Side-chain replacements in a minibinder against a bacterial nucleotidyltransferase domain-containing protein

Target sequence: MSNALYQNSETYLKRLLKDRLPTGSRFFLFGSRAQGTAGFAADIDIGIWPQEPLNDTTLSDLQEIIEDSFVPYHVDLVDFSKISNHFKQQSLKKIIPWN

Starting binder, 89 residues: MTNEERRERRKIKKPLTREEAEELMRKIREMYNRGVSPDEIIEWLMEKLKERGQEDLLKANKRYLKMVVKNGMDFLEAVEDVLMFYGVV

The two are predicted to dock like this:
């Protein structure tokens, strides 16, 4: 199934994260799209793992930029330095690195 | 705003059936082949989808189609992807 909408959204998101996250931050796809079970309109779940704690507004600023973009998917930005070990372990079973 | 609130603002309200999506696509191909401008087709389509998705979703769909036109990308392919977003889950 071709999905240029998703591919264009993914390309945009990768560029945005590269441009806005601090140097050394890792970011990756997780959830249903990483597992290969996603439907056409599934959320885009993005994990972020910074080397140093993010500024308080970094994620909310990114969310505002995404909301004003052409991306129609709900985008879930998750700071993996701040989540529970259980959620982290479940999510990291299958990821796709974006950098 | 919470993650759940963001998801709610992008929800599909009334999914398209396969038949509805195919009919919309047929009409759009016909308009396009007759020379109706992509901008006019976009406005027509947004009106048809007006009650099918939340306002933030509709705005994103419109921005996407306008971006596709601006950059000379495949318009009919982009329309198909937007319709698939609403109806094929």
């Amino acid at each position: 199934m071709s999905n240029a909408l998703y591919q264009n959204s993914e390309t945009y998101l990768k560029r945005l994260l590269k441009d806005r996250l601090p140097t050394g931050s890792r970011f990756f796809l997780f959830g249903s799209r990483a597992q290969g079970t996603a439907g056409f309109a599934a959320d885009i779940d993005i994990g972020i793992w910074p080397q140093e704690p993010l500024n308080d507004t970094t994620l909310s600023d990114l969310q505002e930029i995404i909301e004003d973009s052409f991306v129609p998917y709900h985008v879930d930005l998750v700071d993996f330095s701040k989540i529970s070990n259980h959620f982290k372990q479940q999510s990291l079973k299958k990821i796709i690195p974006w950098n | 705003m919470t993650n759940e609130e963001r998801r709610e603002r992008r929800k599909i309200k009334k999914p398209l059936t396969r038949e509805e999506a195919e009919e919309l696509m047929r009409k759009i191909r016909e308009m396009y082949n007759r020379g109706v401008s992509p901008d006019e087709i976009i406005e027509w389509l947004m009106e048809k989808l007006k009650e099918r998705g939340q306002e933030d979703l509709l705005k994103a769909n419109k921005r996407y189609l306008k971006m596709v036109v601006k950059n000379g990308m495949d318009f009919l392919e982009a329309v198909e992807d937007v319709l698939m977003f609403y109806g094929v889950v």

The target site consisted mostly of loops, around F40 to D43 and S69 to H74, along with the N-terminal region and helical residues Q63, E67 and D68. The binder met it with helices 1, 4 and 5. Every structure and binding outcome described here was computed, not measured.

At each step, a script altered the best design so far, called the parent sequence, and the variant was compared with it. Residues belong to the binder unless marked as the target's.

Step 1. N61I+Y64L+E77F ranked far worse than the parent sequence. Y64, on helix 4, had rested against target L5, N8 and F70 and hydrogen-bonded to target N8, while N61 and E77 only grazed the site. The variant could not be placed reliably on the target. Losing the aromatic ring was a plausible cause, though the replacements were not separated.

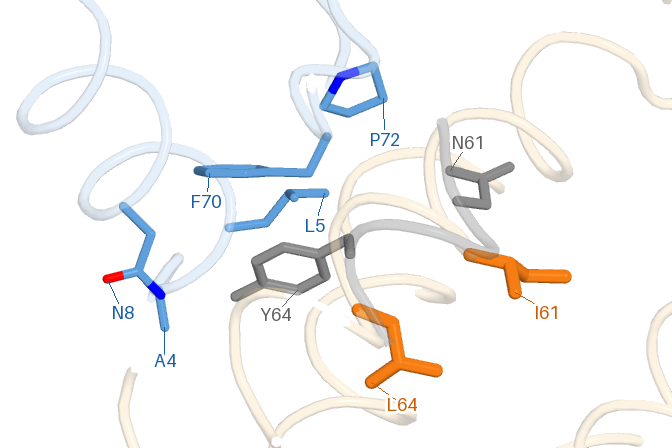
Y64L and N61I laid onto the parent's pose near target L5, N8, F70 and P72, with old side chains gray, new ones orange and target residues blue. These views use one predicted model apiece and draw its polar contacts as dashes; only those that persist from model to model count as bonds in the text.

Step 2. With L57M, predicted affinity decreased. L57, on helix 4, had leaned on target P72, whereas methionine found no consistent partner. N61 moved against that proline, and R63 lost its hydrogen bond to the backbone of target D68. Branched leucine probably fitted the proline ring better than the more flexible methionine.

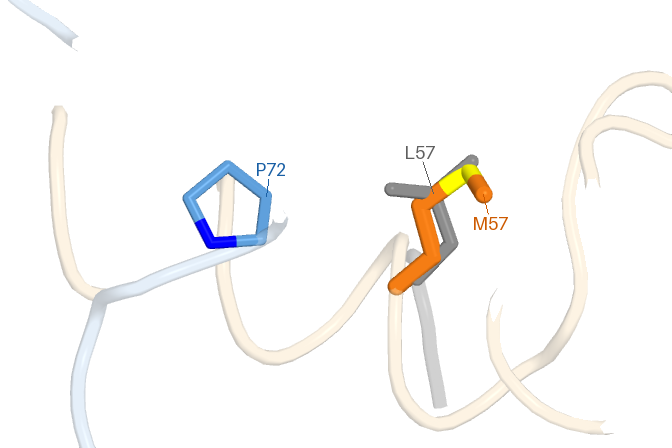
L57M beside target P72.

Step 3. V89Q came out ahead in the prediction. The C-terminal valine had made no lasting contact, but glutamine hydrogen-bonded to the backbone of target F40 and A41. Its longer reach and polar amide likely suited this exposed loop. R10 also gained a bond to the backbone of target P72, while M84 left target M1. This variant became the parent sequence.

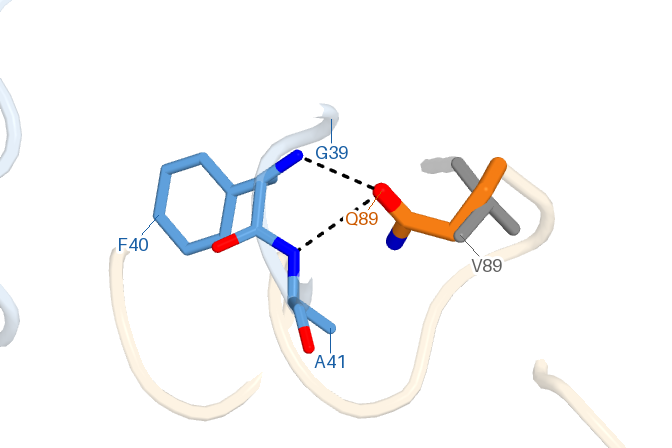
V89Q beside target G39, F40 and A41.

Step 4. E30D left predicted affinity about the same. Neither acid engaged the target from this position on helix 2. The bond from R63 to the backbone of target D68 disappeared at no evident cost, suggesting that it mattered little. The parent sequence was kept.

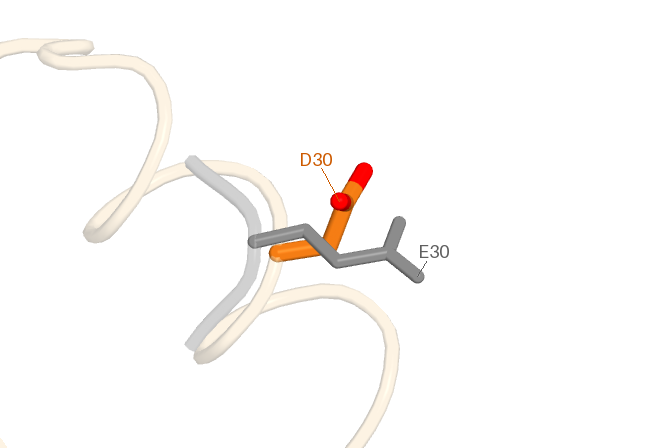
E30D, with no target residue close enough to be drawn.

Step 5. R63M scored level with the parent sequence and was not adopted. Arginine, on helix 4, had hydrogen-bonded to the backbone of target D68 and S69 and lain along target D68 and F70. Methionine touched the same stretch without those bonds, so a long, flexible side chain seemed sufficient even without a charge.

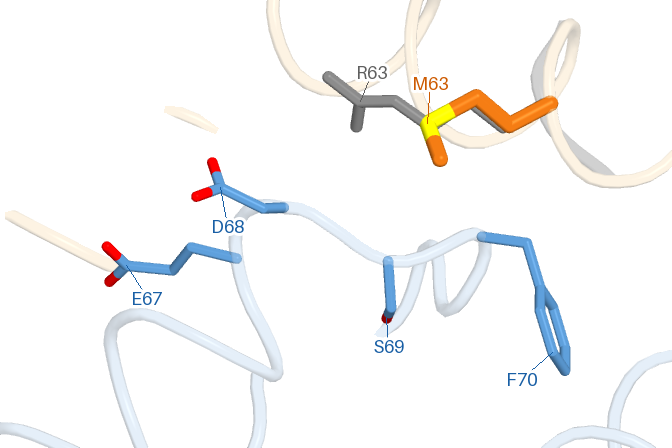
R63M beside target E67, D68, S69 and F70.

Step 6. For A60I+R63F+M84I, the modelled interaction got much weaker. I60 added target F70 to alanine's contact with target P72, F63 lay against target S69 and F70 without arginine's hydrogen bonds, and I84 stayed on target F40. L57 lost the proline, and the salt bridge to target E67 passed from R6 to R10. The bulkier helix 4 may have shifted the binder, though no single replacement could be blamed.

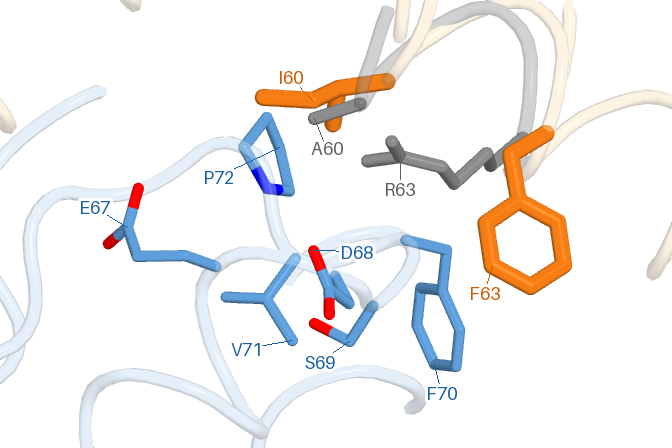
R63F and A60I along target residues E67 to P72.

Step 7. Y64V scored far below the parent sequence. Tyrosine had spanned target L5, N8 and F70, and with valine the prediction found no dependable binding arrangement. This replacement alone was enough to cause that, probably because a short, branched side chain could not cover the surface that the ring had occupied.

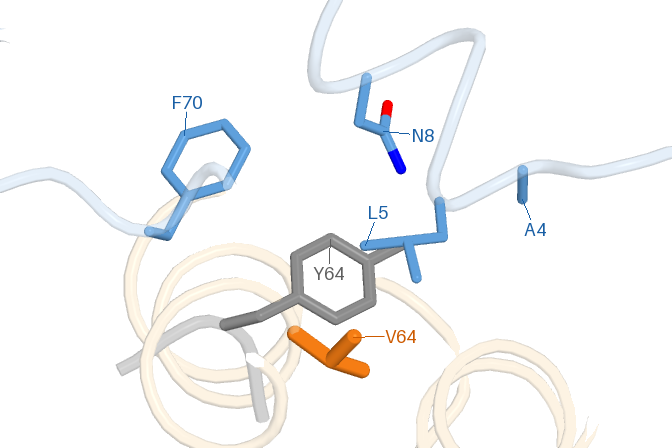
Y64V laid onto the parent's pose near target A4, L5, N8 and F70.

Step 8. L57F+Y64W+Q89L fell well behind in the prediction. F57 still met target P72. W64 kept tyrosine's neighbors and added target A4, but lacked the hydrogen bond to target N8. L89 gave up glutamine's bonds to the target loop, and R10 lost its bonds to the backbone of target E67 and P72. Larger rings apparently did not offset these losses, although their own effects remained unknown.

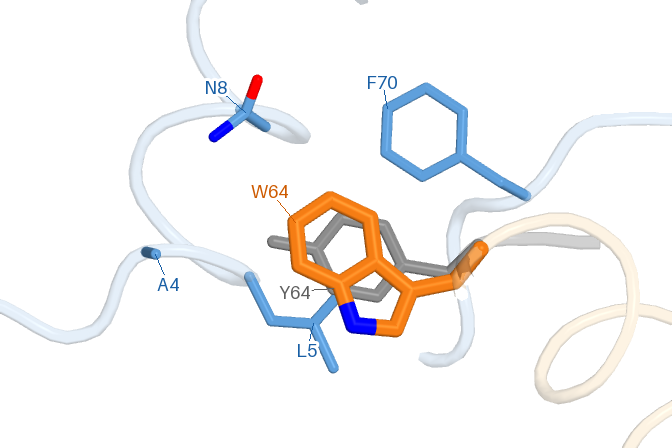
Y64W beside target A4, L5, N8 and F70.

Step 9. A60S+N61K+E77Y ranked much worse. In the parent sequence, A60 had sat against target P72, N61 had brushed target L5 and P72, and E77 had rested on target A4. No trustworthy complex emerged for the variant. A hydroxyl and a charge near nonpolar residues might have been unfavorable, but so might the bulky tyrosine.

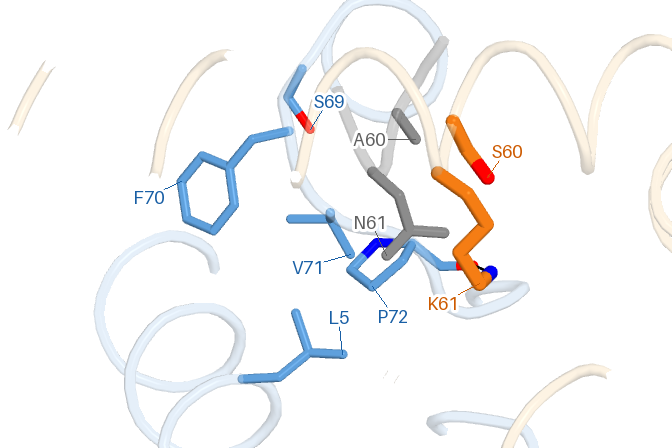
A60S and N61K near target L5, S69, F70, V71 and P72.

Step 10. E77L decreased predicted affinity. Leucine touched target A4 from helix 5 just as glutamate had, while Q89 lost its bond to the backbone of target F40. The local contacts did not explain the decline, but a more hydrophobic side chain brought no benefit here.

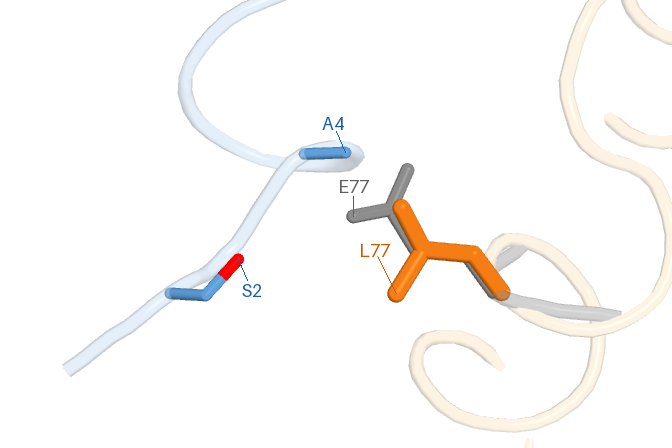
E77L near target S2 and A4.

Step 11. Y64Q put the design far behind in the prediction, and its position on the target became uncertain. Glutamine could in principle have hydrogen-bonded to target N8, as tyrosine had, but it offered no broad nonpolar face to target L5 and F70. Hydrogen-bonding ability alone therefore appeared insufficient.

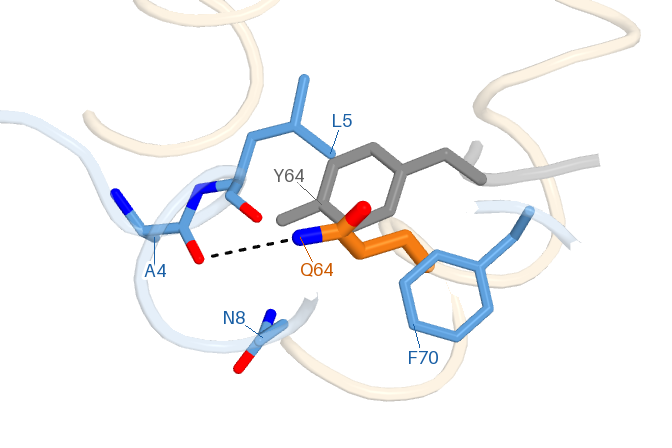
Y64Q beside target A4, L5, N8 and F70.

Step 12. The modelled interaction got weaker with V69A+M84E+Q89V. Position 69, on helix 4, stayed clear of the target, and E84 touched target F40 as methionine had. V89 gave up the bonds to the backbone of target F40 and A41. Reversing step 3 probably accounted for some of the decline, though the other replacements could have contributed.

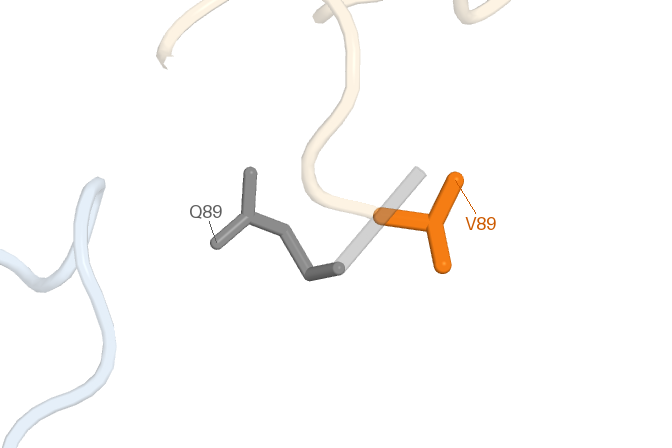
Q89V, with the old binder laid onto the new pose and no target residue close enough to be drawn.

Step 13. A60K+N61L+Q89L brought a large decrease in predicted affinity. K60 kept alanine's contact with target P72 and formed a salt bridge with target E67, and L61 settled more firmly on the proline. However, L89 only skimmed target A41, N3 lost its bond to target D76, and R6 slipped off target Q63 and E67. Lysine may have competed with R6 for the acid, disturbing helix 1.

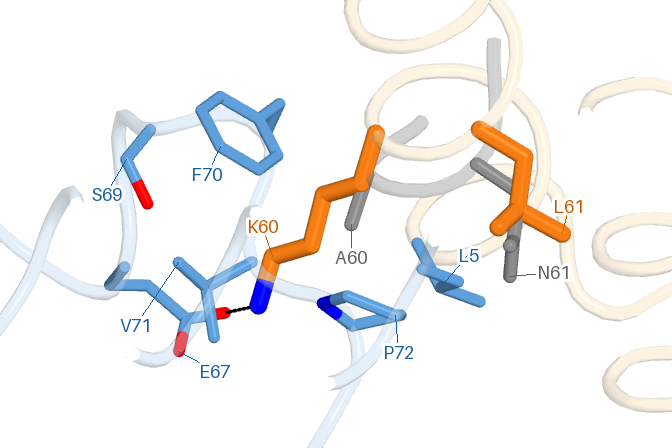
A60K and N61L near target L5, E67, F70 and P72.

Step 14. R7Q scored below the parent sequence. On helix 1, glutamine preserved arginine's contact with target H74 but reduced the salt bridge with target D43 to a neutral hydrogen bond. The backbone of N3 gained a bond to target H74, and E77 left target A4. The result suggested that target D43 was better matched by a positive charge.

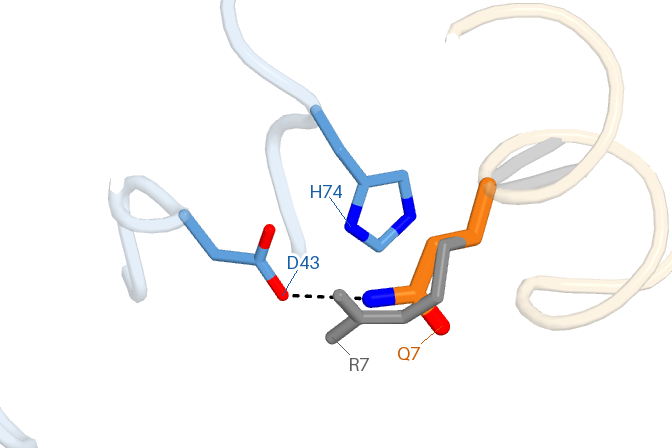
R7Q beside target D43 and H74.

Step 15. With I12V+Q54P+M84R, predicted affinity increased. Loop positions 12 and 54 had no regular target contact before or after. On helix 5, R84 kept methionine's contact with target F40 and also reached target M1. N3 gained a hydrogen bond to target H74, and R10 settled against target Y73 and H74 while losing its bond to the backbone of target P72. Arginine's reach may have helped, as might a loop stiffened by proline, but neither was tested alone. All three replacements entered the parent sequence.

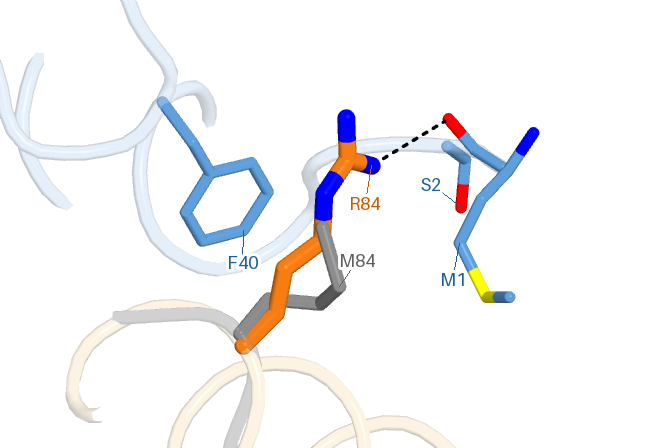
M84R beside target M1, S2 and F40.

Step 16. A60Y+D81M+Q89V ranked far below the new parent sequence. Y60 reached beyond target P72 to target V71 and hydrogen-bonded to target E67. M81 still touched target L5 and F40, but could not reproduce aspartate's bonds to the backbone of target A4 and L5. V89 let go of the target loop, L57 left the proline, and R10 exchanged its backbone bonds for a salt bridge with target E67. The combined loss of backbone recognition probably outweighed the added contacts.

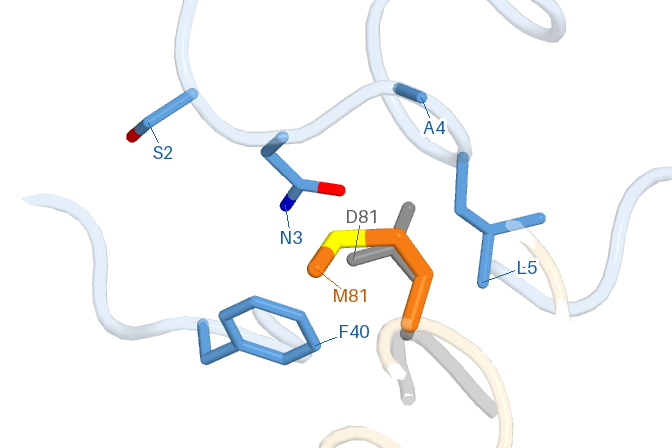
D81M near target S2, N3, A4, L5 and F40.

Step 17. R7Q+R10I+L57E made the modelled interaction much weaker, leaving no credible docked structure. R7 had paired with target D43, R10 had bonded to the backbone of target E67 and V71, and L57 had covered target P72. Isoleucine's side chain could not donate hydrogen bonds, and glutamate was a poor chemical match for proline. Either might have compounded the cost of R7Q seen in step 14.

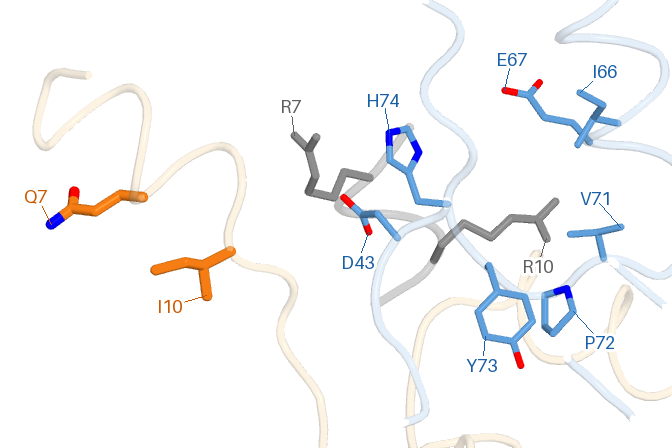
R10I and R7Q laid onto the parent's pose near target D43, E67, V71 and H74.

Step 18. R63N+M67V+E77D came out behind in the prediction. N63 retained target F70 but lost arginine's contacts with target D68 and S69. V67 no longer reached target F70 as methionine had, and position 77 stayed marginal beside target A4. R6 gained a hydrogen bond to target Q63. Given step 5, reduced coverage of the target loop seemed a likelier cause than the missing bonds from R63.

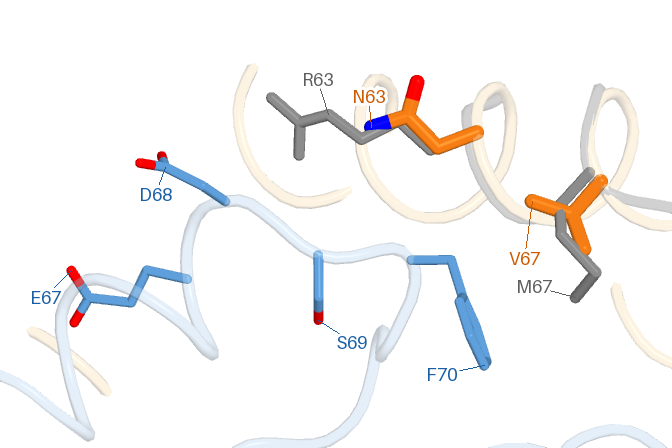
R63N and M67V beside target E67, D68, S69 and F70.

Step 19. Y64F ranked about even with the parent sequence, which was retained. Phenylalanine kept tyrosine's contacts with target L5, N8 and F70 but not its hydrogen bond. M67 gained contact with target N8, and D81 with target N3. Together with steps 7 and 11, this implied that the ring mattered and the hydroxyl was dispensable.

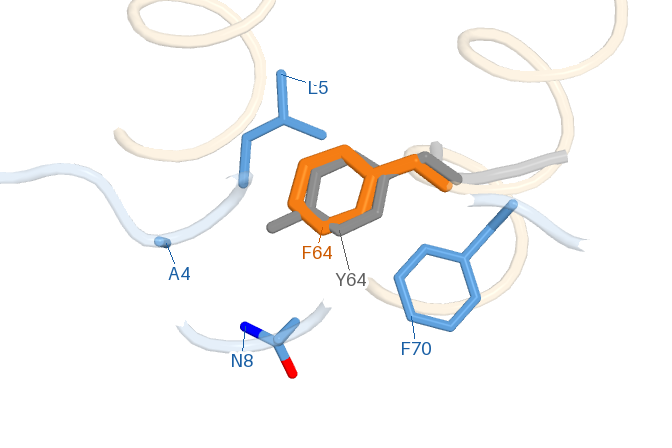
Y64F beside target A4, L5, N8 and F70.

The best design overall came from step 15 and carried I12V+Q54P+M84R+V89Q. It ranked far better than the starting binder, and its interface was predicted with confidence.

Final sequence: MTNEERRERRKVKKPLTREEAEELMRKIREMYNRGVSPDEIIEWLMEKLKERGPEDLLKANKRYLKMVVKNGMDFLEAVEDVLRFYGVQ

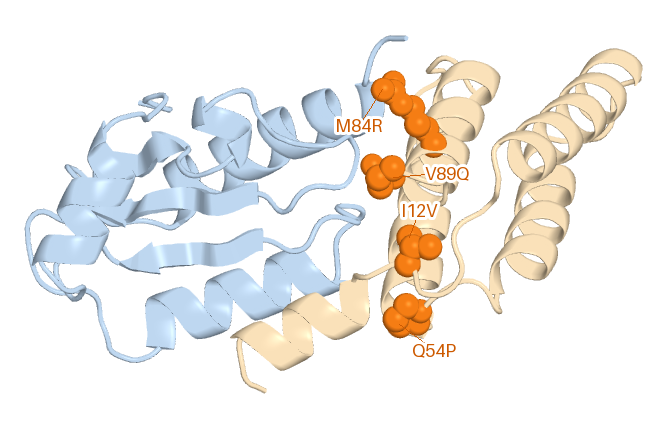
The whole final complex, with the target pale blue, the binder pale orange and side chains that differ from the start as orange spheres.

The predictions favored a binder that covered the target's nonpolar residues and satisfied the polar groups around them. The clearest preference was for tyrosine or phenylalanine at position 64, against target L5, N8 and F70. Leucine at 57 suited target P72, and position 63 accepted a long arginine or methionine. A60, M67 and F85 completed this surface, although the first two were changed only in combinations and F85 was never varied.

Among polar contacts, the predictions favored arginine at 7 for target D43 and glutamine at 89 for the backbone of target F40 and A41. The best design also kept R10 and D81 bonded to the target backbone, R6 paired with target E67, N3 bonded to target H74 and D76, and R84 against target M1 and F40. Their individual contributions were not isolated.

The predictions argued against nonaromatic residues at 64, methionine at 57, leucine at 77, and removing the charge at 7 or the amide at 89. Every variant that enlarged A60 also ranked far worse, though always with other replacements present. New contacts were seldom favorable when established ones were lost with them.